# Reshaping a minibinder against a TssQ family lipoprotein

The target is a TssQ family T6SS-associated lipoprotein from Oxalobacteraceae.

Target sequence: MNLPIKLIIAFSLAGCASTQNAPAPAPAPAPAPAQPAPPSADTVALRDGIGLYNQGDFNGAIKRLGAAEITSGGSKARQLEALKYQAFSYCVTARKALCGKQFEKALKLDPAFDLAPGEHGHPLWGPVFTRLKKAK

Starting minibinder: QSYIKFDEEELDEFIRIMLKAQGEEPDEKNIRKWRKRFERWFKENNMTEDEQARTMSLELAALRQAQ

A model of the two together, with the target as the first chain:
Amino acid sequence: MNLPIKLIIAFSLAGCASTQNAPAPAPAPAPAPAQPAPPSADTVALRDGIGLYNQGDFNGAIKRLGAAEITSGGSKARQLEALKYQAFSYCVTARKALCGKQFEKALKLDPAFDLAPGEHGHPLWGPVFTRLKKAK
Amino acid sequence: QSYIKFDEEELDEFIRIMLKAQGEEPDEKNIRKWRKRFERWFKENNMTEDEQARTMSLELAALRQAQ
């Protein structure tokens, strides 16, 4: 299983809060090494949704991955990944028609969309995706 | 906590529920066909027994709840 063998590990704690519930505001600290930019809203929503998928909360994953942060404001790459995990979630819960619909949306968004090599062979979603690729 | 065991009987149970949910008959021929597909996928991904058990147990639990 190439699925989440990488622990999608907790976000780094990069948030150096310049404001906390501190009693008094402190002067700005000396410049530290550049703090990482906060993740974009679509990145956060995608990571949350994949986390739900990896916990077996497939309905939660489907809902989170349909969030407006991804569908309306997200990058193409994150939209494709969200559609893929929604399809995975539908297929493993016996919702084959909805699974195919999400793969179809991904292929319409980007005709070059493809599954990772370890994902292609999954018995429930692999054949669904292969059939759609042949029909395009 | 105990290890989740996911042996051939549990894989067959997953397949029976999946076939029934798709409106297909869970006869022995269909179960064997799907079992081979899952076993091939496990092998292609070099999945350990623990990885197989974790993944398939999550899918089985979700499939049971959807019924």

All structures and binding effects here are computed rather than measured, and could be mistaken.

## Around the target's His122, Pro123 and Leu124

The first mutant is W41I. Trp41, on the binder's second helix, rests against the target's Gly121, His122 and Pro123 and hydrogen-bonds to the backbone of its Gly118. This variant's predicted binding is far weaker than that of the running best, the starting design. No reliable pose emerges, perhaps because a short, branched isoleucine cannot cover the loop as an aromatic ring does.

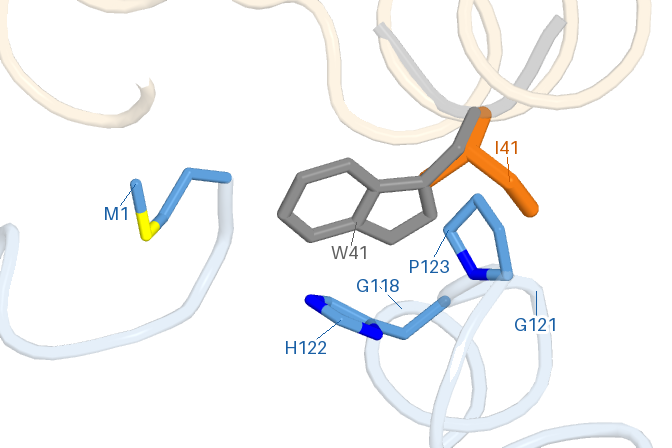
W41I laid onto the earlier pose near the target's Gly118 and Gly121 to Pro123, with the old side chain gray, the new one orange and target residues blue. Each close-up shows one of several predicted models, with close polar atoms joined by dashes; only those that persist from model to model count as bonds in the text.

I4L, Q22M and D50S replace a binder loop residue and residues on the first and third helices, none in steady contact with the target. As far as predicted binding goes, the set is detrimental. The new residues make no lasting contact either, but the binder's Phe14 and Phe38 lose the target's Leu124, which suggests an indirect effect on packing.

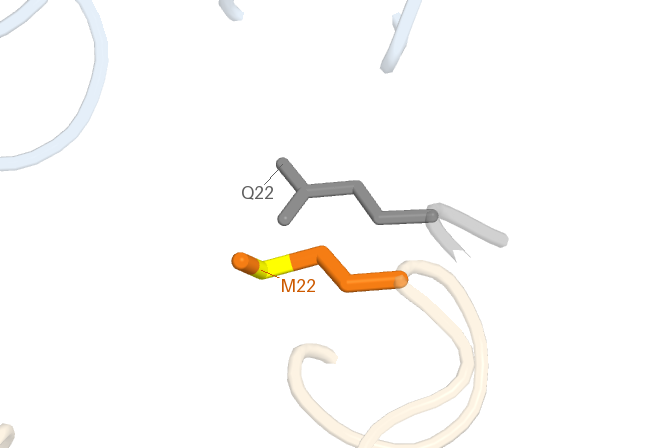
Q22M, with no target residue close enough to draw.

The next mutant combines F14D, E51D and R54S. Phe14, on the binder's first helix, touches the target's Leu124. On the third helix, Glu51 has no regular partner and Arg54 hydrogen-bonds to the backbone of the target's Asn54. In the prediction, the combination seems to hurt binding badly. No dependable pose is found. A charge among hydrophobic side chains at position 14 is one plausible cause, though the replacements cannot be separated.

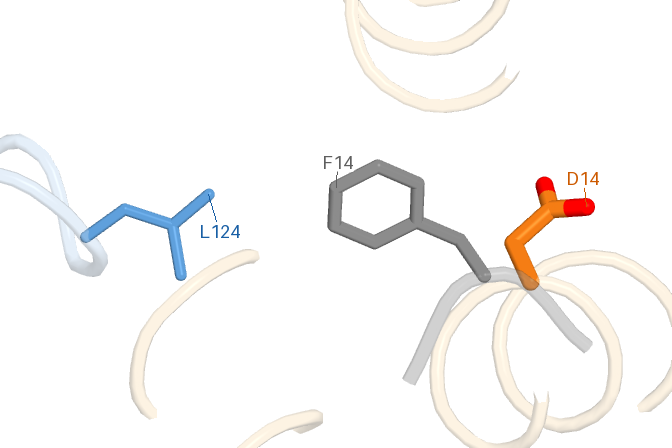
F14D laid onto the earlier pose beside the target's Leu124.

## The third helix and the second helix's flanks

L63K replaces a leucine on the binder's third helix that leans on the target's Thr93. After L63K, the binder is expected to bind much more loosely. Its placement becomes uncertain, possibly because lysine must shed water to enter a site with no compensating charge.

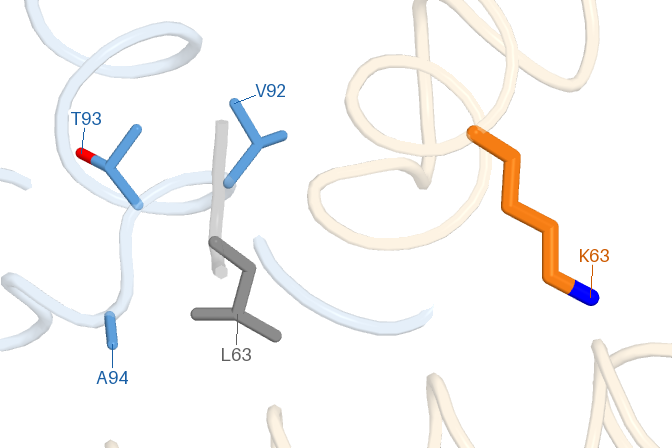
L63K laid onto the earlier pose near the target's Val92, Thr93 and Ala94.

F38W enlarges a second-helix ring that lies against the target's Pro123 and Leu124. Under F38W, the modelled interface becomes neither stronger nor weaker, so the replacement is not kept. Trp38 adds the target's His122, and the binder gains contacts with the target's Gly56, Phe58 and Val92. However, binder residues Phe14, Arg54 and Leu58 let go of the target's Leu124, Asn54 and Gln55, respectively. Gains and losses may cancel.

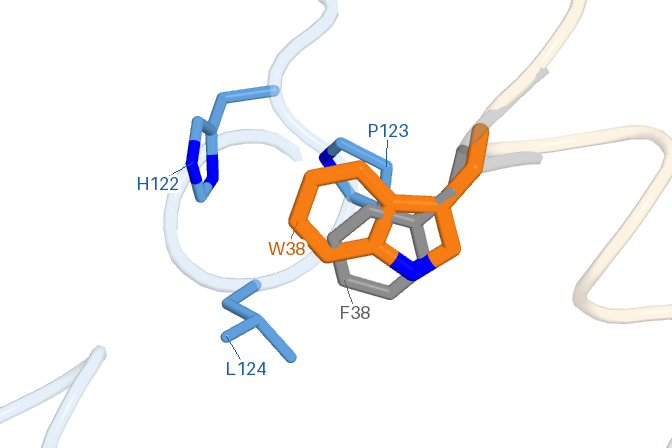
F38W with the target's His122, Pro123 and Leu124.

E44G removes a side chain on the binder's second helix that only grazes the target's Gly121. Computed binding for this variant is far weaker than for the running best. Gly44 has no steady contact, but so small a loss hardly explains the result. More likely, glycine's flexibility destabilizes the helix carrying the binder's Trp41 and Asn45.

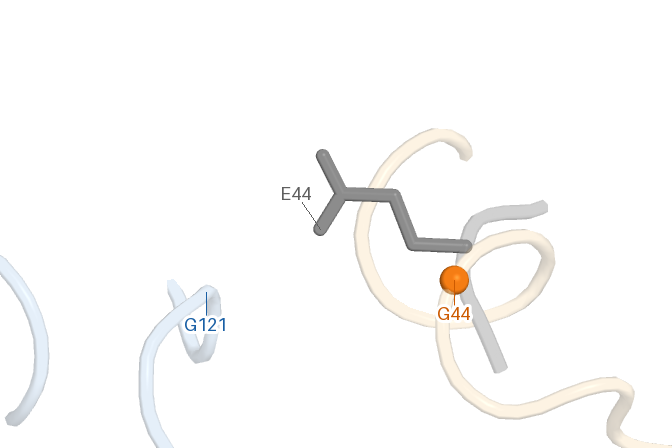
E44G beside the target's Gly121.

L63F puts a ring in place of the binder leucine that meets the target's Thr93. For predicted binding, L63F is detrimental. Phe63 reaches the target's Val92, Ala94 and Leu124 instead of Thr93. Touching more residues need not mean fitting better, and this site may prefer leucine's shape as well as its nonpolar character.

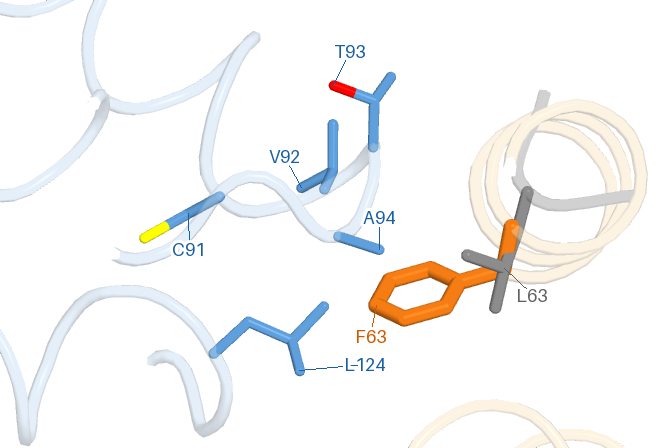
L63F among the target's Cys91 to Ala94 and Leu124.

E51Y, T55H and L63M all fall on the binder's third helix, where only Leu63 of the three has a steady partner, the target's Thr93. Together they seem to do great harm to modelled binding. The complex has no trustworthy pose. Flexible methionine may fit less well than leucine, but either new ring could also be responsible.

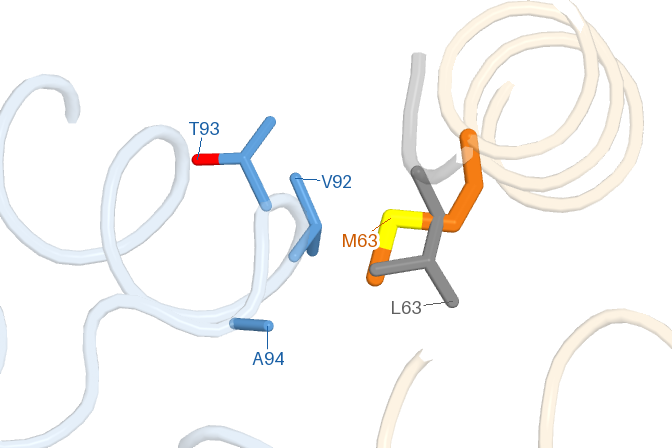
L63M near the target's Val92, Thr93 and Ala94.

F38L, E59P and A62Q alter the binder's second and third helices. Phe38 covers the target's Pro123 and Leu124, Glu59 touches its Val92 and hydrogen-bonds to its His122, and Ala62 sits against its Phe58. After these replacements, the binder is predicted to bind far more loosely. No convincing pose remains, and each change is suspect: leucine removes a ring, proline disrupts helices, and glutamine needs more room than alanine.

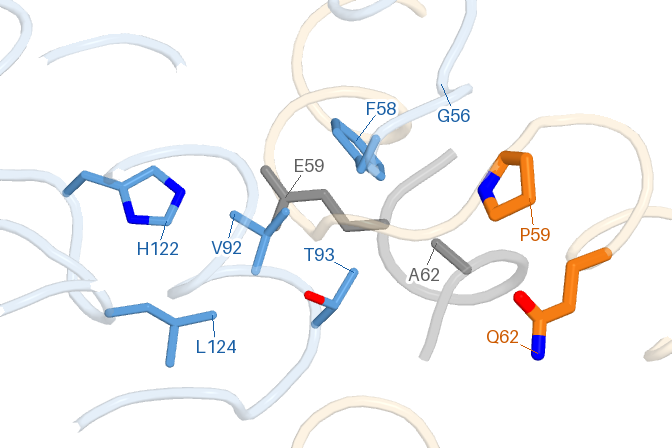
A62Q and E59P laid onto the earlier pose near the target's Phe58, Val92 and His122.

N45Y changes a residue late in the binder's second helix that nestles against the target's Gly118 and hydrogen-bonds to its backbone. Under N45Y, the computed interface becomes much weaker. The binder cannot be placed with confidence, perhaps because tyrosine is too bulky for so close an approach to the target's backbone.

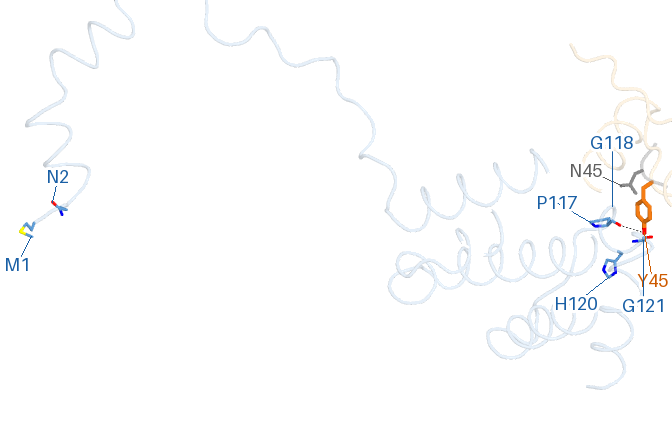
N45Y near the target's Pro117, Gly118, His120 and Gly121.

## The middle of the second helix and the target's Asn54 to Phe58

The next mutant carries F38R, M47K and T55Q. The binder's Phe38 contacts the target's Pro123 and Leu124, while Met47, in a loop, and Thr55 make no lasting contact. Its predicted binding is weaker than that of the running best. Arg38 merely brushes the target's Pro123, Gln55 skims its Tyr53, and Lys47 finds no partner. The binder's Phe14 also loses the target's Leu124. New contacts elsewhere, including a hydrogen bond from the binder's Gln22 to that leucine's backbone, may not make up for the missing ring.

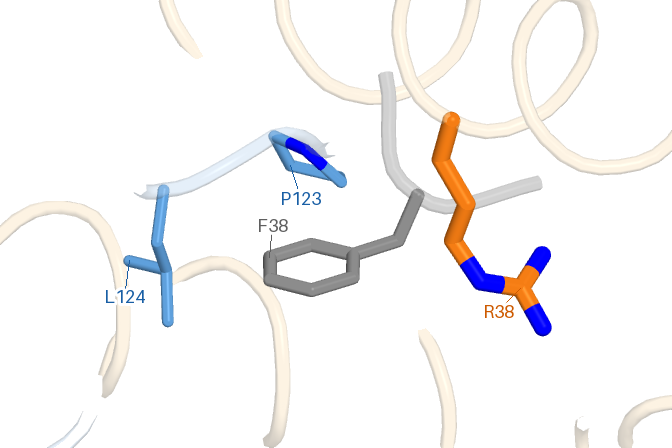
F38R with the target's Pro123 and Leu124.

R37D reverses the charge of a second-helix binder residue lying against the target's Pro123. As far as computed binding goes, R37D is beneficial, and this mutant becomes the running best. Asp37 still touches that proline, and the binder's Met18 now reaches the target's Ala94. No new salt bridge explains the gain. A shorter side chain or less positive charge may let the binder settle more comfortably.

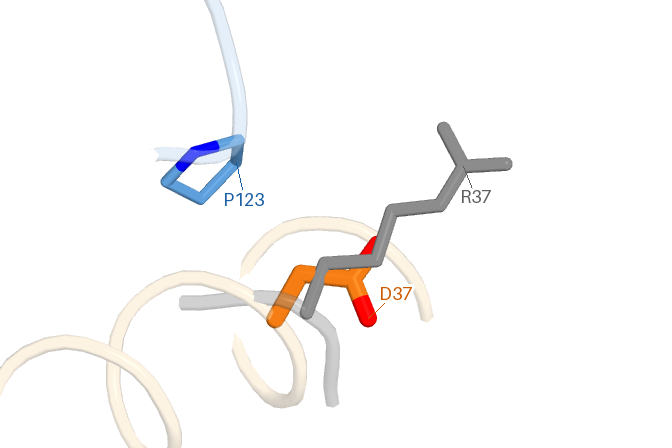
R37D beside the target's Pro123.

L58W enlarges a residue on the binder's third helix that rests on the target's Gln55 and Gly56. By prediction, it seems to hurt binding severely. Trp58 keeps both contacts and adds the target's Asn54, while the binder's Leu63 gains the target's Ala94. These contacts do not explain the loss, though a large hydrophobic ring may be ill suited to this polar edge.

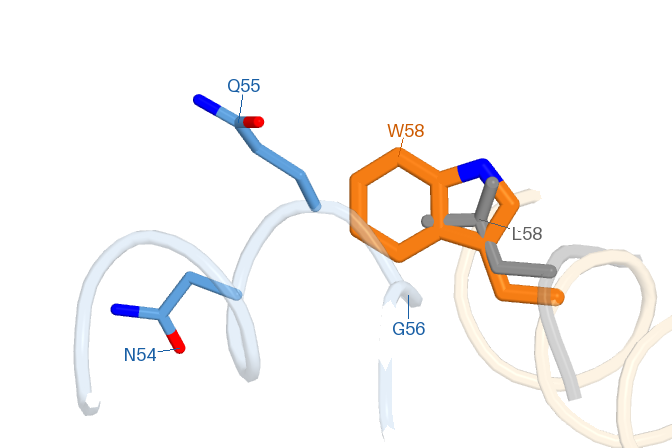
L58W against the target's Asn54, Gln55 and Gly56.

F38Y, W41Y and S57Y introduce three tyrosines. In the running best, Phe38 touches the target's His122 to Leu124, Trp41 covers its Gly121 to His122 and Pro123 and bonds to its Gly118 backbone, and Ser57 has no steady partner. After these replacements, the binder is expected to bind more tightly, and all three are carried forward.

The pose shifts. Tyr38 meets the target's His122 and Pro123, Tyr41 meets its His122, and Tyr57 stays clear. The binder's Glu59 regains a hydrogen bond to the target's His122 and its Ala62 picks up Val92 and Thr93 there, while binder residues Phe14, Met18 and Glu59 each give up some packing. No single tyrosine can take the credit, but a ring at position 41 seems to matter more than tryptophan's hydrogen bond.

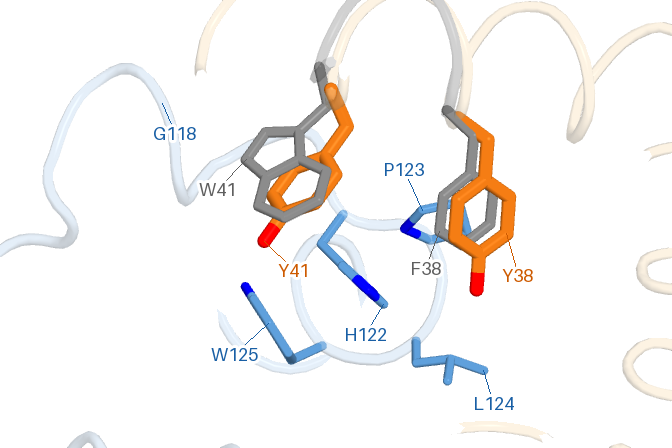
W41Y and F38Y near the target's His122, Pro123 and Trp125, with the old binder laid onto the new pose.

## The rim of the interface

Q22E, L58N and R64L come next. The binder's Gln22 now touches the target's Leu124, Leu58 touches its Gly56, and Arg64 makes no regular contact. Under these replacements, the predicted interface becomes stronger, giving a new running best.

Glu22 keeps its contact and forms a salt bridge with the target's Lys96. Asn58 hydrogen-bonds to the backbone of the target's Asn54 and lies against its Gly56 and Phe58, while Leu64 has no partner. The pose moves again: the binder's Glu44 gains the target's Gly118 as Asn45 releases it, and Ala62 loses the target's Val92. The new polar pairings plausibly drive the gain, though neither is tested alone.

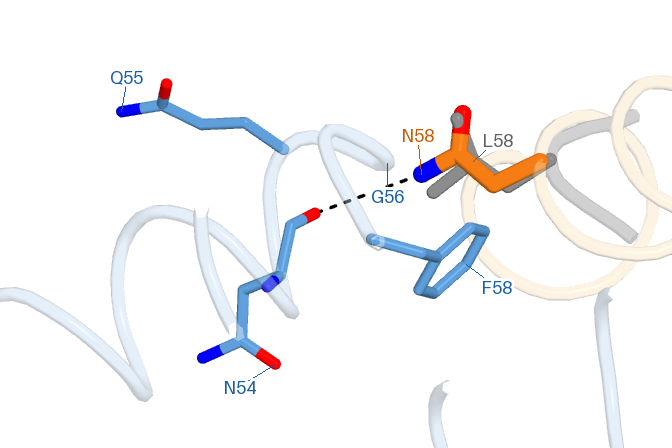
L58N with the target's Asn54, Gln55, Gly56 and Phe58.

E44A shortens the binder glutamate that now rests on the target's Pro117 and Gly118. This variant's computed binding is on par with that of the running best, which stays unchanged. Ala44 only grazes those residues. Since alanine favors helices and glycine does not, the contrast with E44G suggests that this position mainly supports the helix.

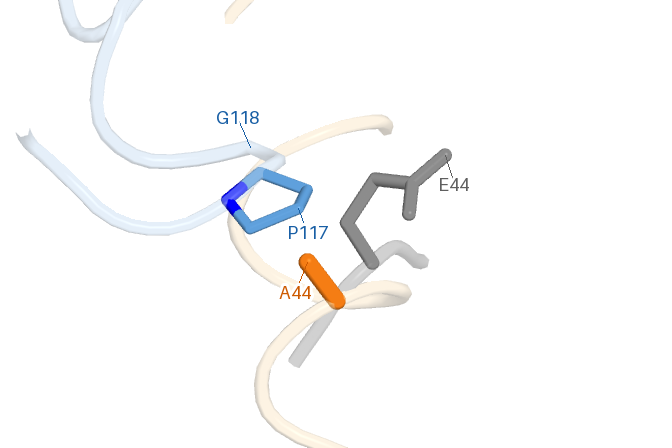
E44A beside the target's Pro117 and Gly118.

E44A is then combined with I17E, P26V and Q65A, in the binder's first helix, a loop and its third helix. Only Glu44 has steady partners, the target's Pro117 and Gly118. For modelled binding, the set is beneficial, and all four are kept. Ala44 brushes the target's Gly118, the others make no lasting contact, and the binder's Trp34 and Glu59 lose the target's Leu124. Contacts do not account for the gain. With E44A neutral alone, the other replacements may be helping the binder's fold.

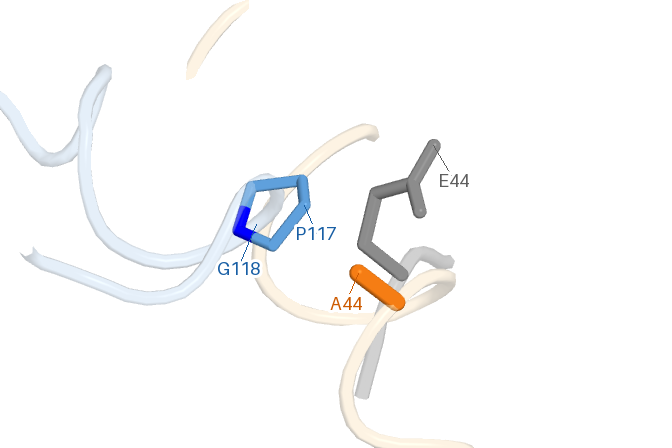
E44A, within the combined mutant, near the target's Pro117 and Gly118.

D37Y, E59Q and A66Q remove two acidic groups and enlarge an alanine. The binder's Asp37 touches the target's Gly121 and Pro123, Glu59 meets its Val92 and hydrogen-bonds to its His122, and Ala66 skims its Thr93 and Ala94. The trio seems to hurt predicted binding greatly and is dropped. No reliable pose is found. Added bulk or a weakened bond to the histidine could be at fault.

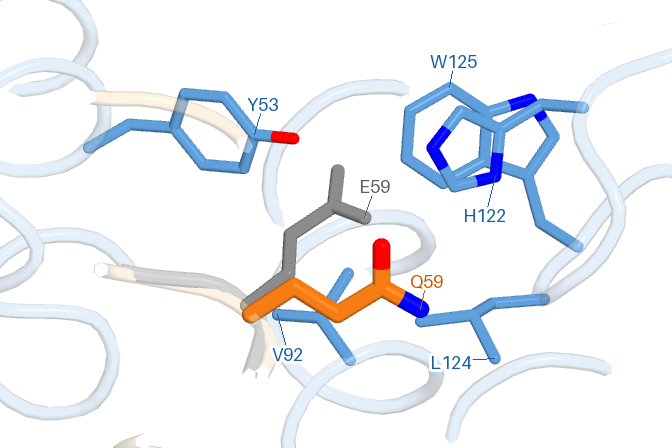
E59Q laid onto the earlier pose near the target's Val92, His122 and Leu124.

## The whole interface

The best design overall carries I17E, Q22E, P26V, R37D, F38Y, W41Y, E44A, S57Y, L58N, R64L and Q65A. It is predicted to bind far better than the start, with a confidently modelled interface.

Final sequence: QSYIKFDEEELDEFIREMLKAEGEEVDEKNIRKWRKDYERYFKANNMTEDEQARTMYNELAALLAAQ

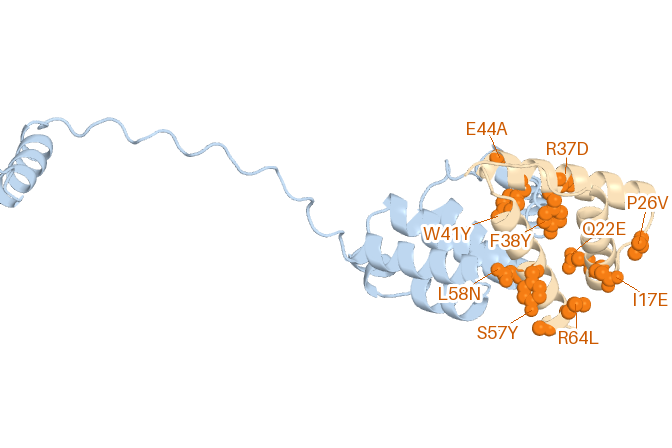
The final complex, with the target pale blue, the binder pale orange and side chains that differ from the start as orange spheres.

The predictions favor a binder that wraps the target's Gly121 to Trp125 loop. Aromatic rings suit binder positions 38 and 41: Tyr38 covers the target's His122 and Pro123, and Tyr41 its Glu119, His122 and Trp125. The binder's Trp34 and short, acidic Asp37 flank the target's Pro123, while its Met18 and Leu63 supply nonpolar packing for the target's Leu124, with Leu63 also reaching Ala94.

Around that center, the favored designs place a binder glutamate at 22 for the target's Lys96, another at 59 for its His122, an asparagine at 58 for its Asn54 backbone, and a small alanine at 62 against its Phe58. Support for these comes from contacts and combined mutants rather than single replacements.

On the binder, the predictions argue against isoleucine at 41, glycine at 44, large rings at 45 or 58, and lysine or phenylalanine at 63. They favor well-fitted side chains on stable helices over bulk that simply touches more of the target.